# Side-chain substitutions in a nanobody against a histidine kinase domain

A helical surface that mixes exposed hydrocarbon with polar and charged groups sets a binder two tasks: covering the nonpolar side chains, and compensating any polar group it takes out of water. Here that surface belongs to a bacterial protein containing a signal transduction histidine kinase dimerisation/phosphoacceptor domain, and the binder is a nanobody. All structures and binding effects below are computed, not measured.

Target sequence: MGTPSEPVSLSADQIGELNRQLSNMRHDINNHLSLIMAAVELIRYKPQMGERMMVTLAEQPPKISEALRKFSVEFEGALRITRS

Starting nanobody: QVQLVESGGGLVQAGGSLRLSCAASGFTSPIYQEHWYRQAPGKEREWVAAIIPLAGSTHYADSVKGRFTISRDNAKNTVYLQMNSLKPEDTAVYYCNVIALDDYGRLRLYWGQGTQVTVSS

Computed backbone of the complex, before any changes:
Amino acid sequence: MGTPSEPVSLSADQIGELNRQLSNMRHDINNHLSLIMAAVELIRYKPQMGERMMVTLAEQPPKISEALRKFSVEFEGALRITRS
Amino acid sequence: QVQLVESGGGLVQAGGSLRLSCAASGFTSPIYQEHWYRQAPGKEREWVAAIIPLAGSTHYADSVKGRFTISRDNAKNTVYLQMNSLKPEDTAVYYCNVIALDDYGRLRLYWGQGTQVTVSS
Repeated sequence: MGTPSEPVSLSADQIGELNRQLSNMRHDINNHLSLIMAAVELIRYKPQMGERMMVTLAEQPPKISEALRKFSVEFEGALRITRS
Repeated sequence: QVQLVESGGGLVQAGGSLRLSCAASGFTSPIYQEHWYRQAPGKEREWVAAIIPLAGSTHYADSVKGRFTISRDNAKNTVYLQMNSLKPEDTAVYYCNVIALDDYGRLRLYWGQGTQVTVSS
């Protein structure tokens, strides 16, 4: 991860937008983690749903990665950071 | 059309009690988990309590253990949060969260719109 070559100044509005995007990312990740936990519990108590729950489980990590990537783009854009 | 409706919020003095309700309708699958979350102004949403019917278990955040009780009325498809010994720190919008299958058999979360709880000193 790179750093900017000069100090970066953010307006109050820009900081507010980053905080909103951070909050959205946290909410999305927490939802995906909740679905992982629920799918595991459901497999334990209703094994006949296992195939369906394995599909749900496999879908969640890429969505977590995507939520992280989306915020990284906004963060790096706001702070004028170029990824290598 | 699935719907979650919270109710029972209001203004209460510190040390008082409230009972929140979350009525679920329109679900075509069993509800597998029910949770309460809360969000105070300027703070992140925090988890409060859960009921997991298949496990026969309830779970609580440390900040509410011994004061709050989650329960379910299966006949009414409604979950309750009994809140006793309320403190000003409990002031927040309380959200109901449900985990169930959608019409395509995929596991999803559903959120209510929230009910305000205000605890005055």

Residues are numbered sequentially along each chain, without an antibody numbering scheme. Each mutant is built on the baseline, the best design so far, and compared with it.

## The CDR loops on the helical face

The first mutant has isoleucine in place of Leu101, serine in place of Gly105 and arginine in place of Leu109, all in CDR3. The predicted verdict is a severely impaired binder. In the baseline, Leu101 rests on target Met49, Gly105 grazes target Arg52, and Leu109 covers target Asn31 and Leu35. The mutant cannot be placed reliably. A charge beside Leu35 may be costly, although the substitutions are not separated.

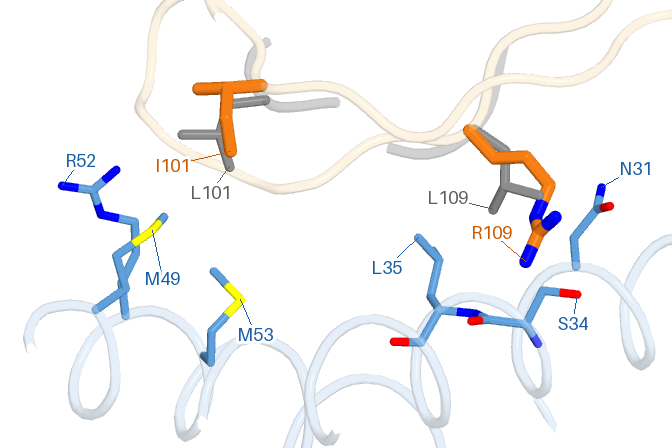
Arginine in place of Leu109 and isoleucine in place of Leu101, overlaid on the baseline pose, with old side chains gray, new ones orange and target residues, including Asn31, Leu35 and Met49, blue. Dashes in these pictures mark polar contacts in a single prediction; the description keeps to bonds found in a majority of the models.

With asparagine in place of Tyr32 (CDR1) and threonine in place of Ile99 (CDR3), the nanobody is expected to bind far less avidly than the baseline. Tyr32 lies against target Leu42 and Met49, and Ile99 against target Ala38. No dependable complex emerges, plausibly because smaller, more polar side chains cover these hydrophobic residues poorly.

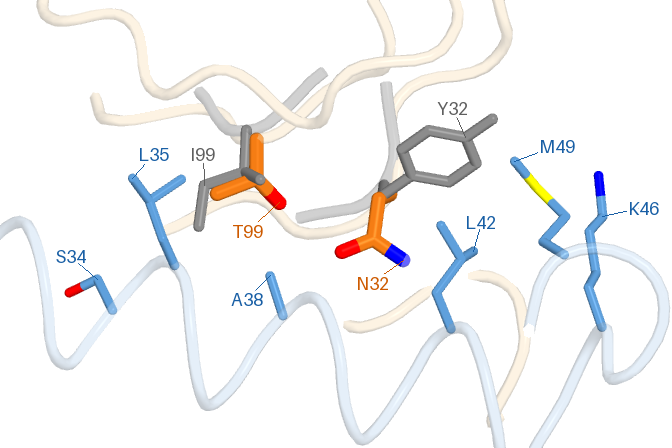
Asparagine in place of Tyr32 and threonine in place of Ile99, near target Ala38, Leu42 and Met49.

Valine in place of Tyr32, with lysine in place of Leu101, probably impairs predicted binding severely. Both original residues touch target Met49, and the mutant's position is unresolved. Valine lacks the ring's reach and lysine adds a charge, so either could leave the methionine poorly covered.

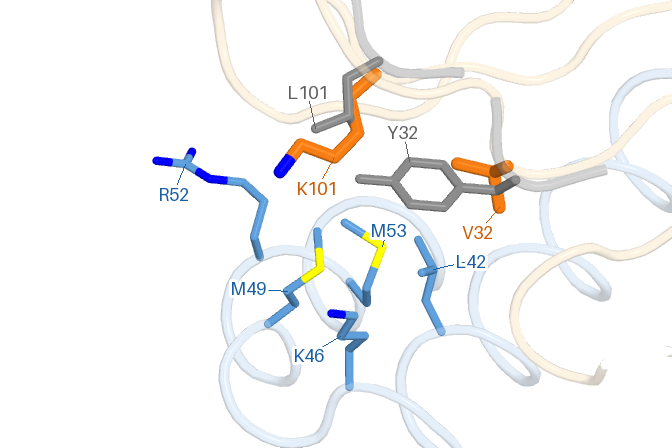
Valine in place of Tyr32 and lysine in place of Leu101, near target Leu42 and Met49.

Introduced into CDR1, aspartates in place of Ser29 and Glu34 do not appreciably alter modelled binding. Neither position holds a persistent target contact before or after, which may explain the tolerance. The baseline stands.

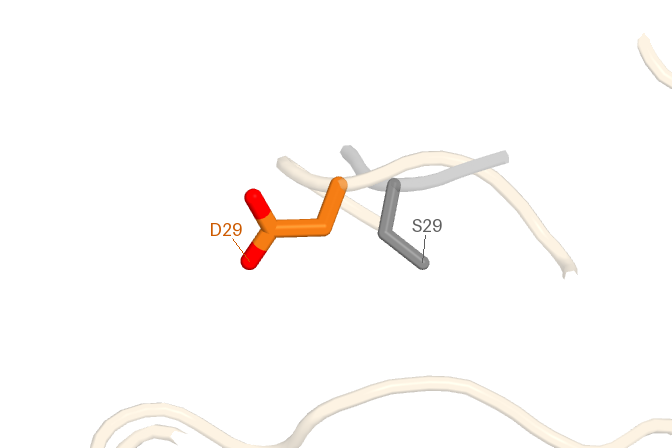
Aspartate in place of Ser29, with no target residue close enough to be drawn.

Histidine in place of Leu107 and tyrosine in place of Arg108 seem to diminish computed affinity sharply. In CDR3, Leu107 sits among target Leu35, Ala38, Ala39 and Met53, while Arg108 only brushes Leu35. The mutant has no trustworthy placement; a polar imidazole ring is probably a poor match for that nonpolar patch.

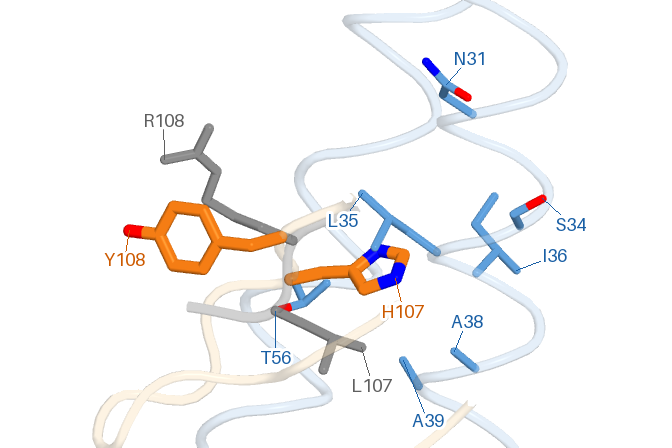
Histidine in place of Leu107 and tyrosine in place of Arg108, overlaid on the baseline pose near target Leu35, Ala38 and Ala39.

For asparagine in place of Tyr32 with arginine in place of Leu54 (CDR2), the prediction is a much weaker binder. Leu54 leans on target Tyr45 and Lys46, where arginine could meet charge repulsion, and the Tyr32 ring is again removed. The binding geometry is uncertain, and neither substitution can be singled out.

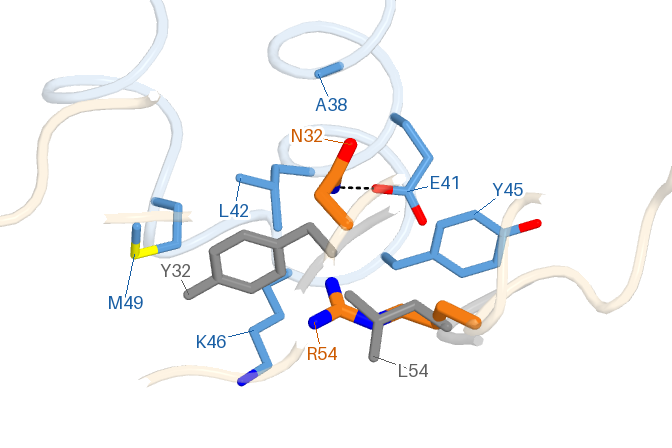
Arginine in place of Leu54 and asparagine in place of Tyr32, near target Leu42, Tyr45 and Lys46.

## CDR3 along the Asn31–Ala39 stretch

With glutamine in place of Arg108 and asparagine in place of Leu109, the nanobody is predicted to bind more avidly than the baseline. Asn109 keeps the leucine's contacts with target Asn31 and Leu35 and adds hydrogen bonds to the Asn31 backbone and to Ser34. Gln108, like the arginine, only skims Leu35. Binder Ile99 takes up contact with Leu35 as Leu107 releases it, and framework Trp111 reaches Asn31. The amide, similar in size to leucine but able to pair with polar groups, is the likelier source of the gain. This mutant becomes the baseline.

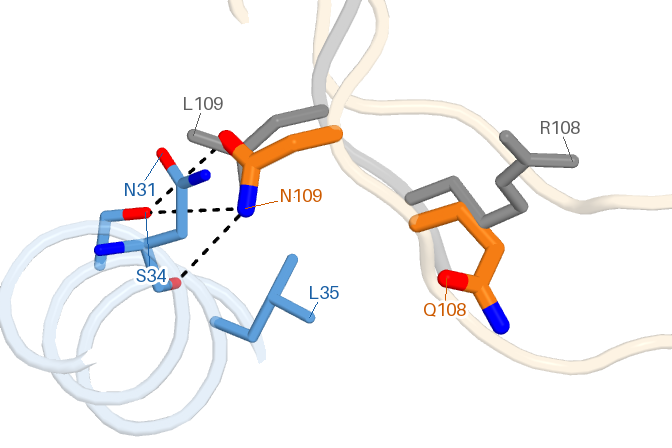
Asparagine in place of Leu109 and glutamine in place of Arg108, beside target Asn31, Ser34 and Leu35.

Asparagine in place of Ser29, arginine in place of Gln108 and leucine in place of Asn109 probably weaken modelled binding. Position 29 stays clear of the target and position 108 remains marginal. Restoring leucine removes the hydrogen bonds, and the Ile99–Leu35 and Trp111–Asn31 contacts also disappear. This supports a role for the amide, although positions 108 and 109 again change together.

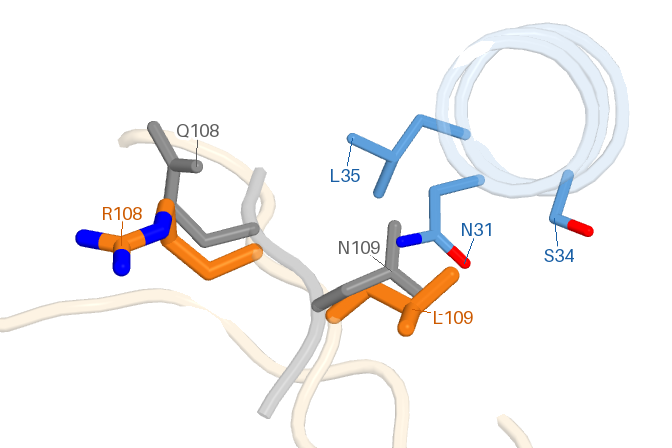
Leucine in place of Asn109 and arginine in place of Gln108, beside target Asn31, Ser34 and Leu35.

Swapped into the baseline, leucine in place of Tyr32 and tryptophans in place of Ile99 and Leu107 greatly reduce predicted binding. Ile99 now fits against target Ser34, Leu35 and Ala38, and Leu107 against Ala38, Ala39, Leu42 and Thr56, with a backbone hydrogen bond to Thr56. No reliable arrangement is found for the mutant. The indoles may be too bulky so close to the helix, and Tyr32 is lost as well.

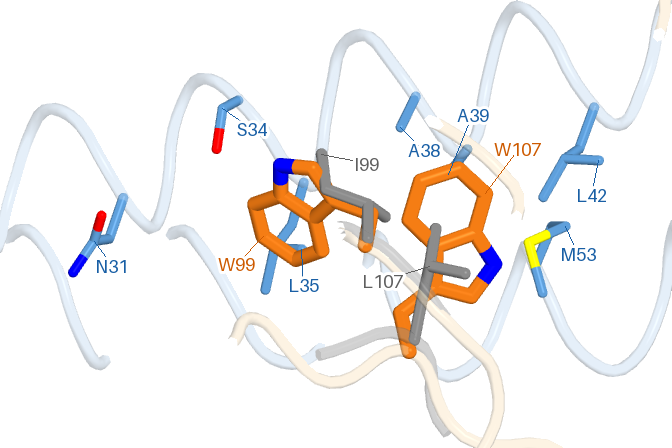
Tryptophans in place of Leu107 and Ile99, overlaid on the baseline pose near target Leu35, Ala38 and Leu42.

## CDR2 and the Glu41–Lys46 patch

Arginine in place of Ile52 and valine in place of Ala55 seem to enhance computed affinity. Where isoleucine merely touches target Glu41, arginine forms a salt bridge with it. Val55 retains the contact with target Tyr45 and extends to Glu41, and binder Leu54 gains Leu42. Charge pairing and fuller coverage apparently outweigh the loss of binder Gln33 from Ala38 and of Arg106 packing against Glu59. Both substitutions enter the baseline.

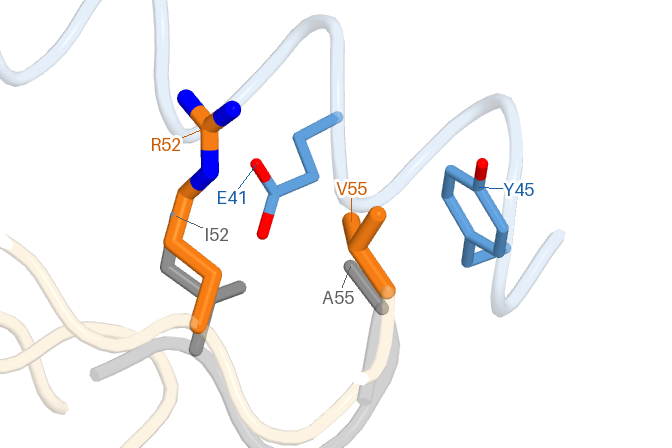
Valine in place of Ala55 and arginine in place of Ile52, beside target Glu41 and Tyr45.

The mutant with methionines in place of Tyr32 and Leu54 is predicted to be a greatly impaired binder. Tyr32 spans target Leu42, Lys46 and Met49, but Met32 keeps only Leu42. Leu54 covers target Leu42, Tyr45 and Lys46, but Met54 keeps only Tyr45. Binder Arg52 gains packing against Glu41, while Asn109 loses its hydrogen bond to Ser34. Hydrophobicity alone appears insufficient without the matching shape.

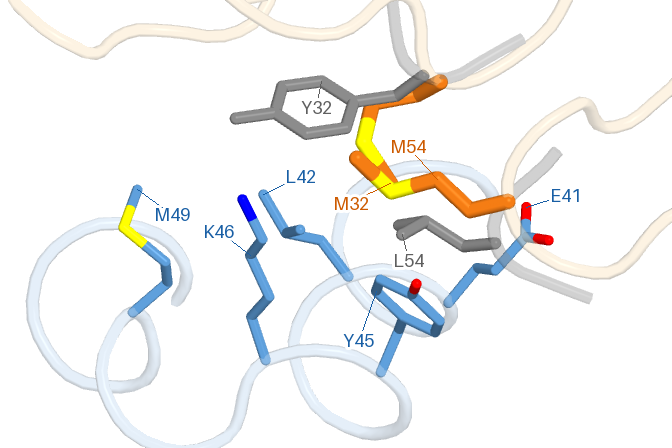
Methionines in place of Leu54 and Tyr32, near target Leu42, Tyr45, Lys46 and Met49.

With phenylalanine in place of Leu54, alanine in place of Leu107 and arginine in place of Asn109, the nanobody should, by prediction, bind far less avidly. Its placement is indeterminate. Phenylalanine may crowd target Tyr45, alanine cannot fill the leucine's space between target Ala38 and Met53, and arginine is probably too long to reproduce the hydrogen bonds to Asn31 and Ser34.

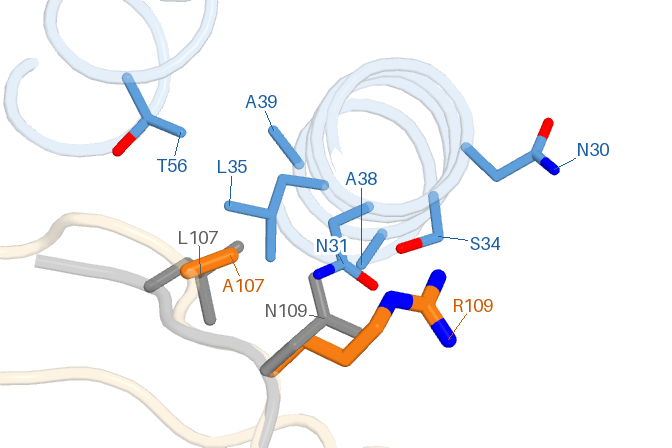
Alanine in place of Leu107 and arginine in place of Asn109, overlaid on the baseline pose near target Asn31, Ser34 and Ala38.

Glycine in place of Ser29, arginine in place of Pro53 and valine in place of Leu54 probably improve predicted binding. Positions 29 and 53 make no lasting target contact in either form. Val54 keeps target Leu42, Tyr45 and Lys46 and adds Glu41, against which binder Arg52 now also packs. The shorter side chain may let CDR2 sit closer, though indirect effects on loop shape are also possible. All three substitutions are carried forward.

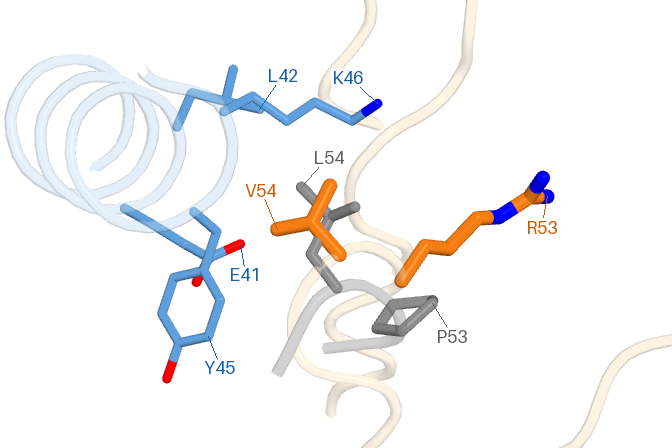
Valine in place of Leu54 and arginine in place of Pro53, near target Glu41, Leu42, Tyr45 and Lys46.

## The central face and its polar borders

Placed in the baseline, lysine in place of Arg52 and isoleucine in place of Leu107 strongly impair modelled binding. Lys52 touches target Glu41 without forming the salt bridge. Ile107 keeps the leucine's contacts and adds Leu35, but binder Val54 leaves Glu41 and Ile99 leaves Ser34 and Leu35. Lysine's shorter reach or isoleucine's different branching could each disturb the fit.

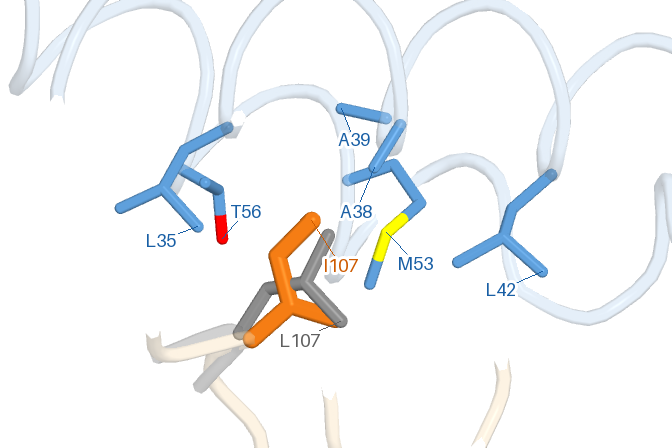
Isoleucine in place of Leu107, among target Leu35, Ala38, Ala39, Leu42, Met53 and Thr56.

Isoleucine in place of Tyr32, methionine in place of Val54 and leucine in place of Ile99 appear to lower computed affinity greatly. Met54 retains the valine's partners, but Ile32 loses target Lys46 and Met49, and Leu99 loses Ala38. Although binder Leu107 gains Leu35, the Arg106 salt bridge to Glu59 and the Asn109 hydrogen bond to Ser34 break, suggesting that altered packing unsettles distant polar pairs.

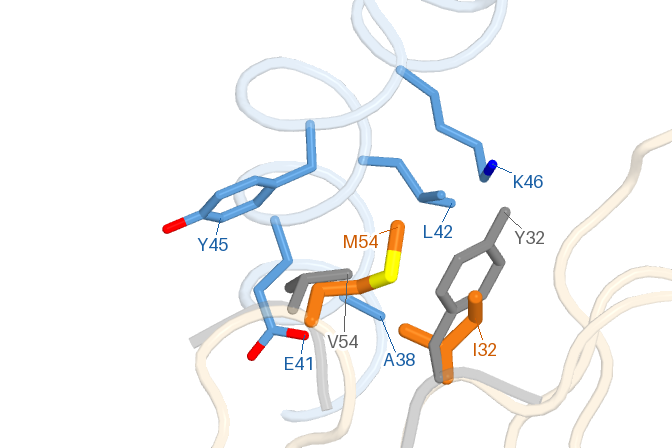
Methionine in place of Val54 and isoleucine in place of Tyr32, with the baseline binder overlaid on the mutant pose near target Leu42, Tyr45 and Lys46.

For tyrosine in place of Val55 with aspartate in place of Asn109, the computed verdict is a far poorer binder. The complex is not modelled with confidence. Aspartate cannot donate a hydrogen bond to the backbone of target Asn31 and brings a charge near Leu35, while tyrosine may be too large for the valine's space beside target Glu41 and Tyr45.

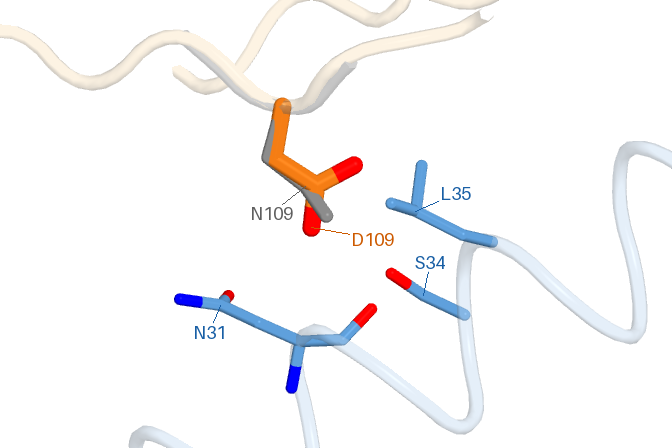
Aspartate in place of Asn109, overlaid on the baseline pose beside target Asn31, Ser34 and Leu35.

## The resulting interface

The best design carries Gly29, Arg52, Arg53, Val54, Val55, Gln108 and Asn109. It has a confidently modelled interface and is predicted to bind far better than the starting nanobody.

Final sequence: QVQLVESGGGLVQAGGSLRLSCAASGFTGPIYQEHWYRQAPGKEREWVAAIRRVVGSTHYADSVKGRFTISRDNAKNTVYLQMNSLKPEDTAVYYCNVIALDDYGRLQNYWGQGTQVTVSS

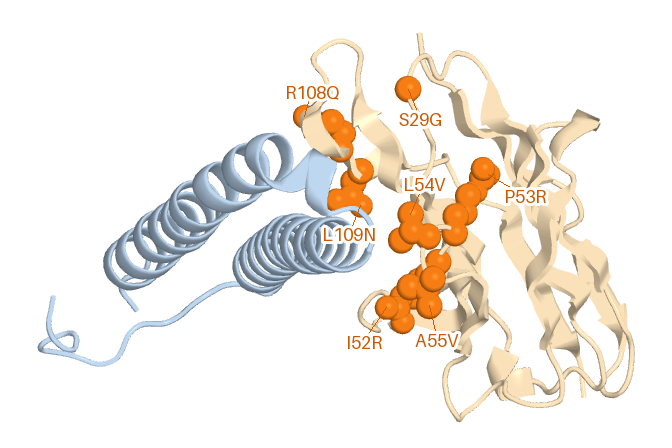
The final complex, with the target pale blue, the nanobody pale orange and side chains that differ from the start as orange spheres.

The predictions favor closely fitted hydrophobic side chains over the target's nonpolar face: Tyr32 across Leu42, Lys46 and Met49, Ile99 on Leu35 and Ala38, Leu101 on Met49, and Leu107 among Ala38, Ala39, Leu42 and Met53. Compact valines at binder positions 54 and 55 suit the surface around target Tyr45.

At the polar borders, they favor a neutral amide at binder position 109 for target Asn31 and Ser34, and arginine at position 52 for Glu41. Binder Gln33 and Trp111 add hydrogen bonds to Glu41 and Asn31, while Glu44 and Arg106 form salt bridges with target Arg26 and Glu59.

The predictions disfavor replacing Tyr32, placing a charge at position 109, and putting polar or bulky groups at positions 99 and 107. Because every mutant combines substitutions, these preferences remain inferences, and even conservative exchanges at the contact positions call for caution.